Mutating a minibinder against general stress protein 26

The target was bacterial general stress protein 26, or possibly one domain of it: MDQTTALRLSRELIAAVPAAYLTTINAGVDFPETRAMLNLRNPALYPGLAAVFAGFGDDLGTYFSTNTSSPKVGQVTADPRACVYYCQPSDWHGLTLQGRLELVEDPALKAALWQPGWEMYYPAGVGDPDYALLRFRPVRAKFYHQLSVCTMDLAEHSA

The starting binder had this sequence: MKKPIASEEVVKFVFDFLEKNGVEVKSDMSEKEKKKFSKAYVEAYKKLAKKYKLSPQDKNNLKFFLMEKVGDSEFSFFGPN

Predicted complex (target, then binder):
Amino acid sequence: MDQTTALRLSRELIAAVPAAYLTTINAGVDFPETRAMLNLRNPALYPGLAAVFAGFGDDLGTYFSTNTSSPKVGQVTADPRACVYYCQPSDWHGLTLQGRLELVEDPALKAALWQPGWEMYYPAGVGDPDYALLRFRPVRAKFYHQLSVCTMDLAEHSA
Amino acid sequence: MKKPIASEEVVKFVFDFLEKNGVEVKSDMSEKEKKKFSKAYVEAYKKLAKKYKLSPQDKNNLKFFLMEKVGDSEFSFFGPN
């Protein structure tokens, strides 16, 4: 399977599923830790974010909303290496992305990604100090769909 | 046909229901507090979903909030029942 096809199928999978599964390194115990995150790249869930991700092209990266107070933000600060996994088990389709997380400092970007209803996580709204945004930048992907497999080295994307 | 509801009113419905049931949402809840929260939260979700047509985004947001507050364990259940 060529990389162009694997990238297209990967974008289709990401767009189709409700969750991204984020693995961070818990340096305090030297083990990885995985949890489900909101999949902001799903256009059925976040139609207002389509313009944000339209500019990504072949970039399979994403953003995650989380809490500054959460253990995962401390983990990212200590070790930015991360894995993001997407899957549709009923279609035997999976994508694992290896890369790095960073905290987004830009208030304009944090405001652009803000979604209605997030007040339940961040009671003070978009300016809530507990509202944190992470940027995931993948460098490698492992893909499977049915009996097809592919490993891709990904170009690093600046913005 | 169920009526639509704005995302802000979904959040208000849930937190009003939790307050009515004496549930405080904290970042460091004990296992006992998590069980009390989970019970009230699932009930609020069921009443909300019975009365209104929830958007896919709101359903997703509500499920992930429960997971964030109690879902550090693989034994947390997020099914409709």
């Amino acid at each position: 399977m060529d990389q162009t096809t694997a990238l297209r199928l990967s974008r289709e999978l990401i767009a189709a599923v409700p969750a991204a599964y984020l693995t961070t390194i818990n340096a305090g115990v030297d083990f990885p830790e995985t949890r489900a995150m909101l999949n902001l790249r799903n256009p059925a869930l976040y139609p207002g974010l389509a313009a944000v991700f339209a500019g990504f092209g072949d970039d399979l990266g994403t953003y995650f909303s989380t809490n500054t107070s959460s253990p995962k933000v401390g983990q990212v600060t200590a070790d930015p290496r991360a894995c993001v996994y997407y899957c549709q088990p009923s279609d035997w389709h999976g994508l694992t992305l290896q890369g790095r997380l960073e905290l987004v400092e830009d208030p304009a970007l944090k405001a652009a990604l803000w979604q209605p209803g997030w007040e339940m996580y961040y009671p003070a709204g978009v300016g809530d100090p507990d509202y944190a945004l992470l940027r995931f930048r993948p460098v490698r992907a492992k893909f499977y769909h049915q009996l097809s497999v592919c490993t891709m080295d990904l170009a690093e994307h600046s913005a | 046909m169920k009526k639509p509801i704005a995302s802000e009113e979904v959040v208000k419905f849930v937190f009003d229901f939790l307050e009515k049931n004496g549930v405080e949402v904290k970042s460091d809840m004990s296992e006992k507090e998590k069980k009390k929260f989970s019970k009230a939260y699932v009930e609020a979700y069921k009443k909300l979903a019975k009365k209104y047509k929830l958007s896919p985004q709101d359903k997703n947001n509500l499920k992930f909030f429960l997971m964030e507050k109690v879902g550090d364990s693989e034994f947390s259940f997020f099914g409709p029942n």

Nothing was measured in the lab; all structures and effects here are computed predictions.

1. The first variant, E8K, reversed a charge in the binder's first helix. The starting design, which served as the first working design, had no reliable placement on the target, so E8 had no identifiable partners. The mutation was predicted to be tolerated but was not kept. The lysine variant could not be placed reliably either, which left the role of this charge open.

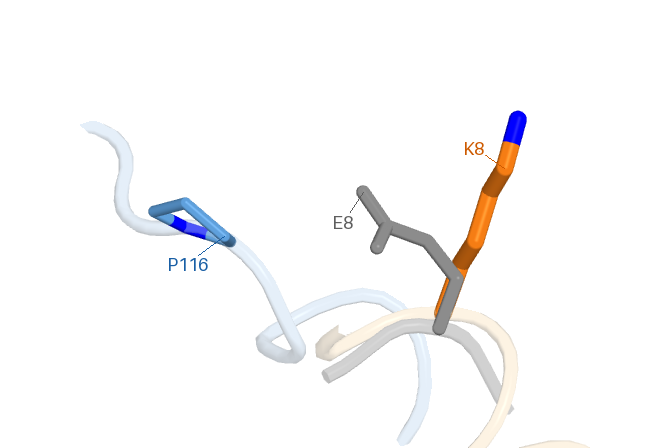
E8K near target P116, with the old side chain in gray, the new one in orange and target residues in blue. Each close-up shows one of several predicted models, with close polar atoms joined by dashes; the text goes by what most predictions agree on, which may be fewer bonds.

2. F15L exchanged an aromatic ring in the same helix, its contacts likewise unknown, for a smaller aliphatic side chain. This variant ranked worse and was dropped. Its pose remained uncertain. Leucine is still hydrophobic, so the position may have needed the size or flat face of a ring.

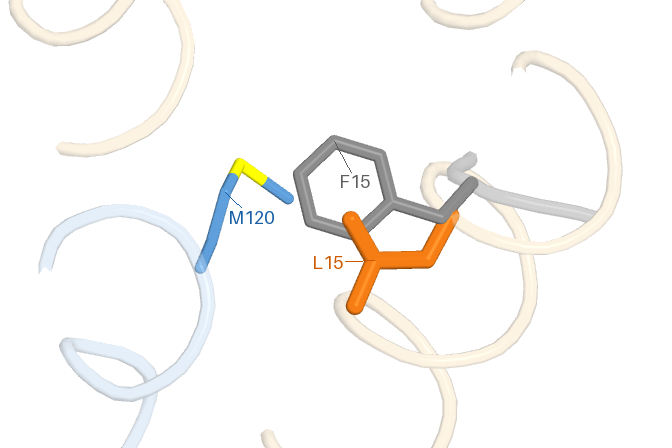
F15L beside target M120.

3. S7D+F65L added a negative charge to the first helix and removed a ring from the third. Neither original residue had dependable contacts. The pair was predicted to be damaging. With two mutations at once and still no trustworthy complex, the loss could not be assigned to either.

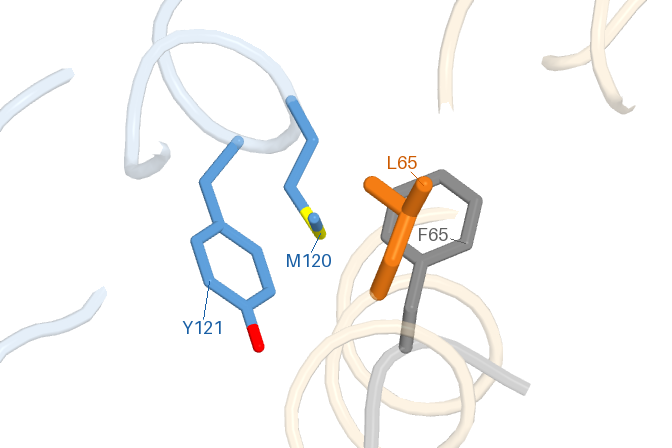
F65L with target M120 and Y121.

4. N61L replaced a third-helix asparagine, whose partners were undefined, with a hydrophobic residue of similar size. The result was expected to be a weaker binder. No settled pose emerged, but leucine lacks the amide through which asparagine makes side-chain hydrogen bonds, and that may have been the cost.

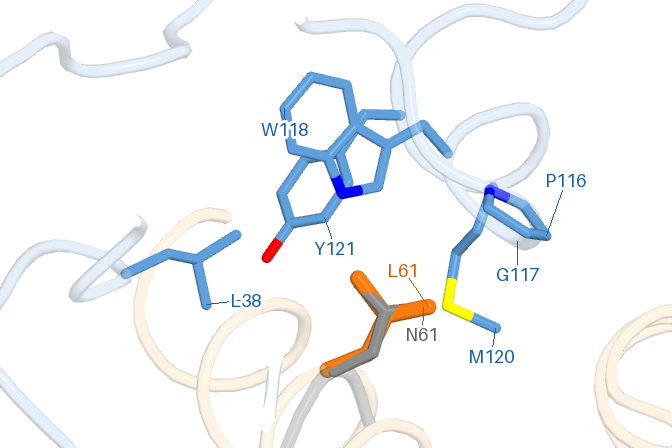
N61L among target L38, P116, G117, W118, M120 and Y121.

5. N60I made a comparable polar-to-hydrophobic change at the neighboring binder position, also without known contacts. The ranking hardly moved, and the working design stayed as it was. The placement was still unresolved, though this asparagine seemed easier to spare than the binder's N61.

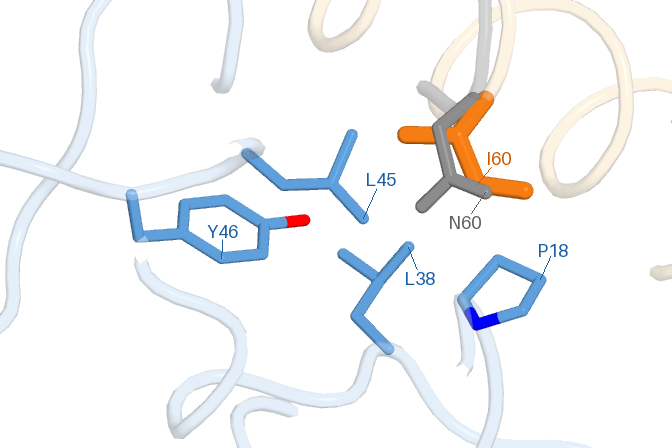
N60I with target P18, L38, L45 and Y46.

6. F15L+F65A took away two phenylalanines, neither yet located against the target. The variant ranked worse and gave no credible binding mode. Since F15L had already been unfavorable alone, this said little about the alanine.

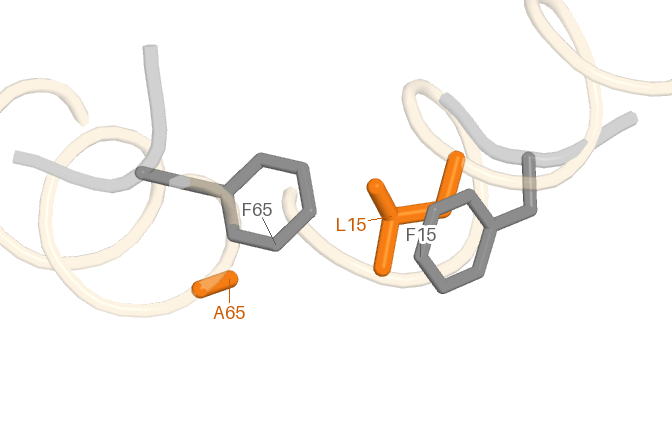
F65A+F15L, with the old binder laid onto the new pose and no target residue near enough to draw.

7. Q57Y+F65T put a ring at one position of the third helix and removed one from another; the partners of both old residues were unknown. The prediction was for a weaker binder, again without a reliable pose. Any benefit from one mutation could have been hidden by harm from the other.

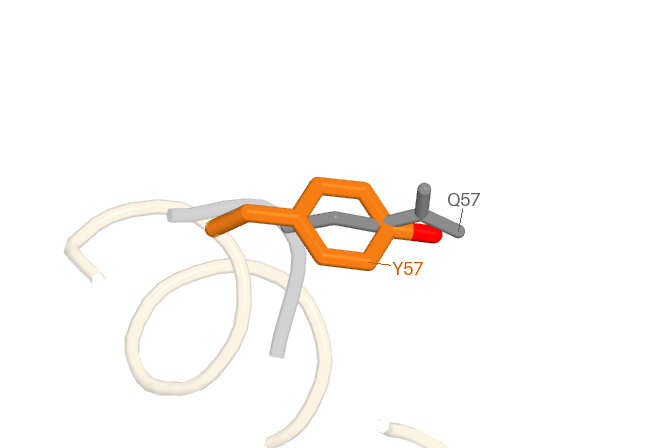
Q57Y, with the old binder laid onto the new pose and no target residue in range.

8. F65Q+E68Q turned a phenylalanine and a glutamate of the third helix, both without assignable contacts, into neutral polar residues. This was predicted to be damaging, and the complex stayed ill-defined. Every variant lacking the ring at binder position 65 had so far ranked worse, although each had carried a second mutation.

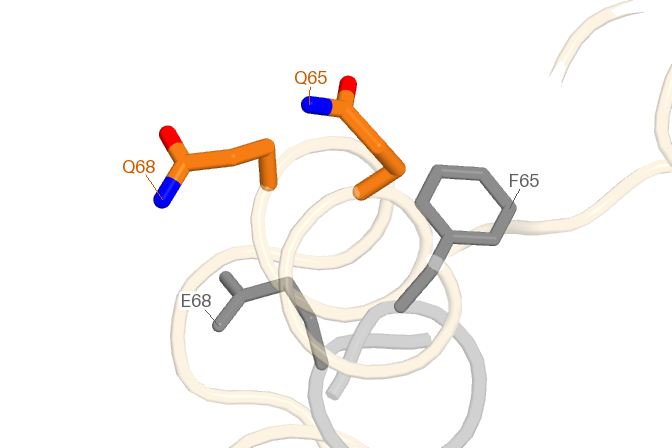
F65Q+E68Q, with the old binder laid onto the new pose and no target residue close by.

9. N60R returned to the binder's N60, still without known partners, and introduced a long, positively charged side chain. It ranked below the working design. There was no dependable pose to explain why, but as isoleucine had been tolerated, arginine's length or charge seemed a likelier problem than loss of the amide.

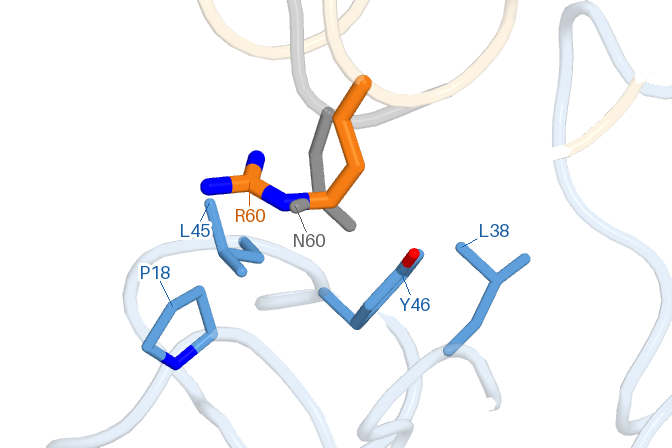
N60R with target P18, L38, L45 and Y46.

10. A49K placed a lysine in the second helix, at an alanine with no established contacts. The mutation was predicted to be tolerated, with no real gain, and was set aside. The binder's position on the target remained undetermined.

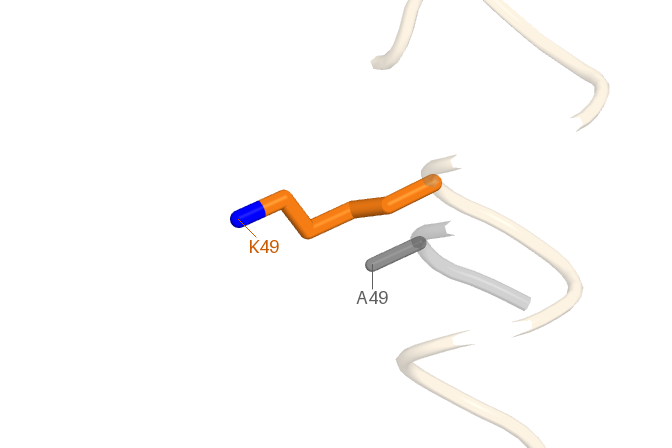
A49K, with no target residue near enough to draw.

11. Q57F replaced the third-helix glutamine, whose partners were undefined, with phenylalanine. It was predicted to be advantageous, and the variant became the working design. For the first time the binder took up a well-defined pose, with F57 lying against target Y46, Q115, P116 and W118. Aromatic and proline rings offer good surfaces for a phenyl group, so F57 probably supplied a missing hydrophobic anchor. The tyrosine tried here earlier had come with F65T, so the two rings were never compared directly.

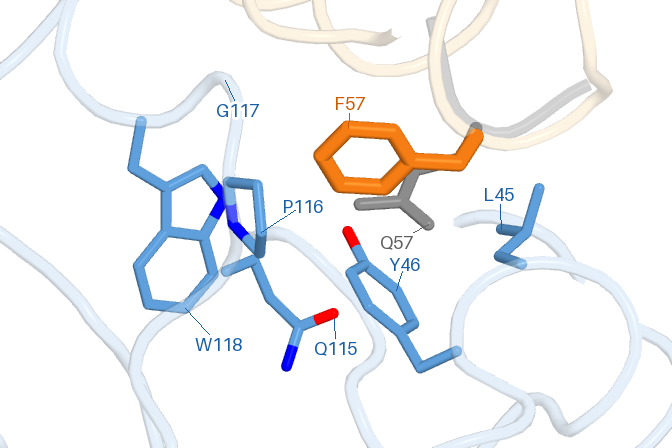
Q57F with target L45, Y46, Q115, P116, G117 and W118.

12. F65Y added a hydroxyl to a ring that now rested on target M120 and Y121, while the residue's backbone made a hydrogen bond to Y121. The variant ranked better and was carried forward. Y65 kept the same contacts, and elsewhere the binder's E8 came close to the like-charged target E119. Neither observation explained the gain. The hydroxyl may have suited a partly exposed ring edge, but no new hydrogen bond appeared.

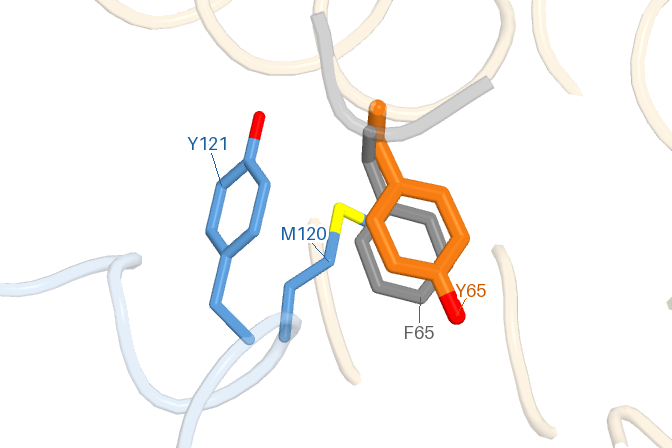
F65Y against target M120 and Y121.

13. F15W+Y41F enlarged a first-helix ring that contacted target M120 and removed the hydroxyl from a second-helix ring that only grazed the same methionine. This variant was expected to be a much stronger binder, and both mutations entered the working design. W15 still lay against M120, F41 still only brushed it, and the binder's V11 gained a contact with target E119. Methionine's flexible, polarizable side chain sits well among aromatic rings, so a snugger, less polar enclosure was a plausible reason. That fitted the earlier loss with the smaller L15, although the credit could not be divided between the two mutations.

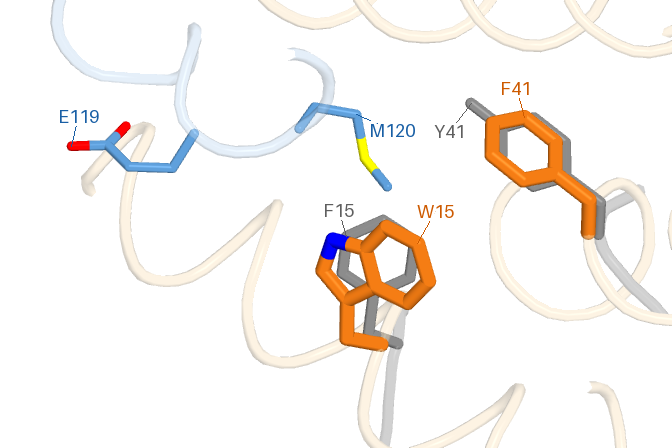
F15W+Y41F with target E119 and M120.

14. F57Q+Y65F restored two starting residues. F57 had been touching target Y46 and the stretch from Q115 to W118, while Y65 had engaged target M120 and Y121. The variant ranked far worse and was discarded. F65 preserved the tyrosine's contacts, but Q57 retained only Y46 and made a hydrogen bond to the backbone of target P116. The binder's N60 gained a hydrogen bond to target Y46, and its E68 a salt bridge to target K72, while its E8 drew away from target P116 and E119. The new polar interactions apparently could not replace the ring's broad hydrophobic contact. Both reversions may have contributed, since each forward mutation had helped on its own.

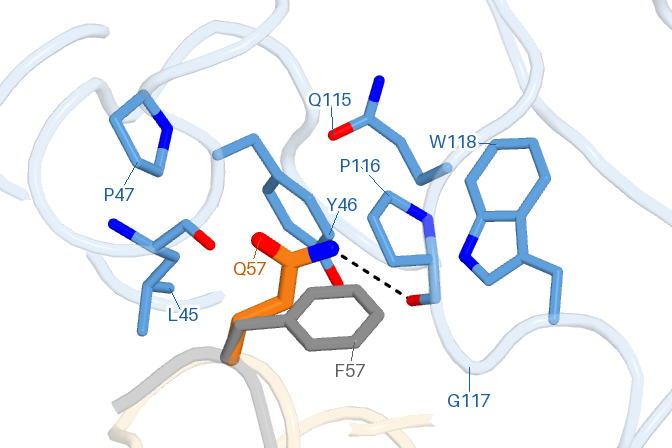
F57Q with target L45, Y46, P47 and Q115 through W118.

15. F75N+P80L altered the binder's C-terminal loop at two residues that made no persistent contact with the target. The pair was predicted to be advantageous and joined the working design. Neither N75 nor L80 held a lasting contact either, so the interface did not account for the result. An effect on the loop's own conformation was possible, but could not be traced to either mutation.

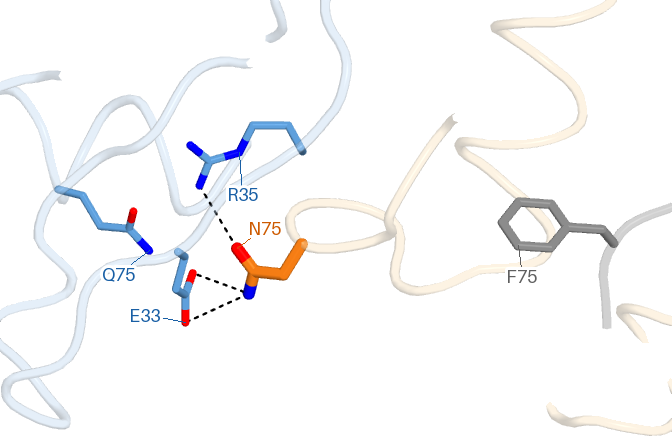
F75N, with the old binder laid onto the new pose, near target E33, R35 and Q75.

16. Y65M+N81Y exchanged the ring lying on target M120 and Y121 for a flexible chain, and put tyrosine at the binder's last residue, which had no regular partner. A much weaker binder was predicted, and the variant was dropped. The defined pose was lost altogether. Methionine could in principle have kept the backbone hydrogen bond, so the missing ring was the likelier cause, in line with the other nonaromatic residues tried at position 65. A contribution from N81Y could not be excluded.

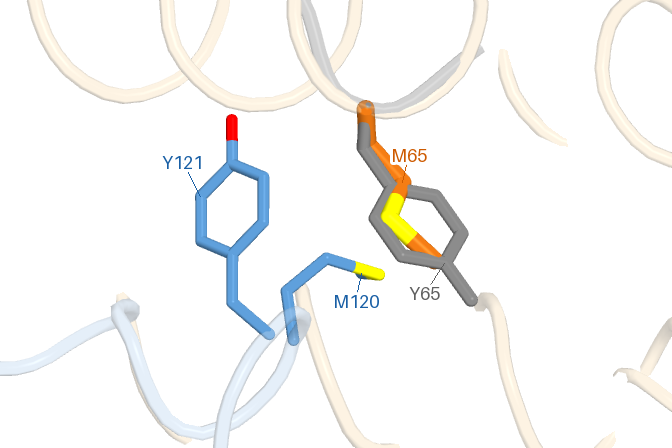
Y65M with target M120 and Y121.

17. E8I+F64K changed two interface residues. The binder's E8 had touched target P116 and sat near the like-charged E119, while its F64 had covered target A19, A36, M37 and L38. The combination was predicted to be severely damaging and was not kept. The binder could no longer be placed with confidence. Putting a charged lysine against that nonpolar strand surface was the more probable cause, as burying an unpaired charge is costly. Any benefit from removing the repulsion at E8 could not be judged in this pairing.

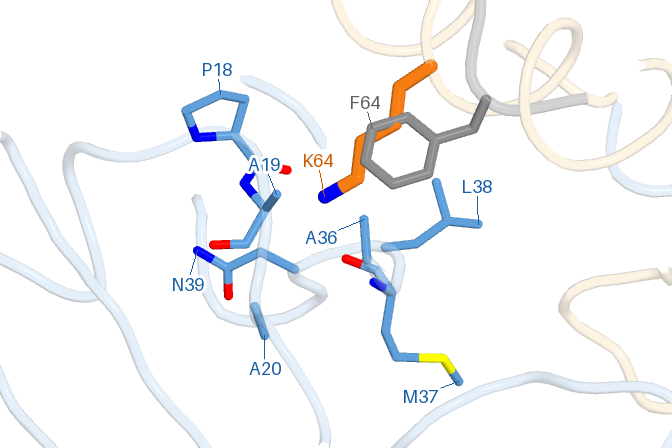
F64K, with the variant laid onto the earlier design's pose, near target P18, A19, A20 and A36 through N39.

18. L80I swapped the loop leucine, which had no lasting target contact, for its beta-branched isomer. The variant ranked about level with the working design, which was retained. I80 did reach target P18, but this peripheral contact seemed to add little.

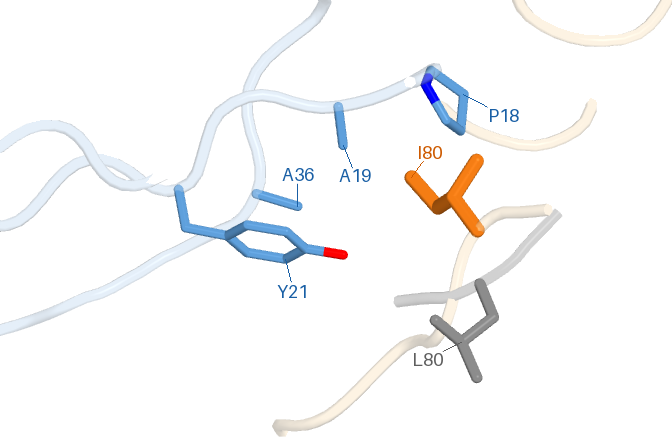
L80I with target P18, A19, Y21 and A36.

The best design overall came from variant 15. It carried F15W+Y41F+Q57F+F65Y+F75N+P80L, ranked far better than the start and had a confidently predicted interface.

Its sequence was: MKKPIASEEVVKFVWDFLEKNGVEVKSDMSEKEKKKFSKAFVEAYKKLAKKYKLSPFDKNNLKFYLMEKVGDSENSFFGLN

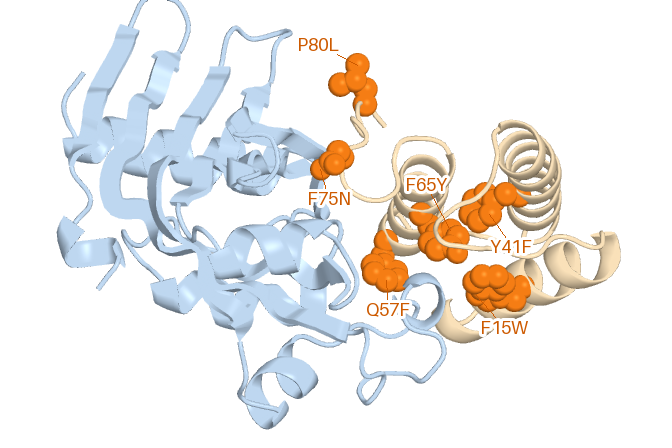
The final complex, with the target in pale blue, the binder in pale orange and side chains that differ from the start as orange spheres.

For this target, the predictions favored a largely hydrophobic face with several aromatic anchors. Target M120 was the center, surrounded by the binder's V11, V14, W15, F41, L62 and Y65. Binder position 57 did best with phenylalanine, spread across target Y46 and Q115 through W118. Position 65 favored a ring against target M120 and Y121, with tyrosine ahead of phenylalanine. Position 15 appeared to want a large aromatic, with tryptophan favored in combination with F41. The binder's F64 covered the strand patch of target A19, A36, M37 and L38, which probably needs a nonpolar partner.

Polar contacts complemented this core. The binder's N61 hydrogen-bonded to the backbone of target G117, and the backbones of both N61 and Y65 bonded to target Y121, so the predictions supported keeping asparagine at 61. The binder's N60 lay against target L45.

The predictions argued against leucine at binder positions 15 or 61, arginine at 60 and glutamine at 57. With less certainty, because the mutations came in pairs, they also disfavored a charge at 64 and any nonaromatic residue at 65. Extra hydrogen bonds and salt bridges were not expected to make up for a lost aromatic anchor.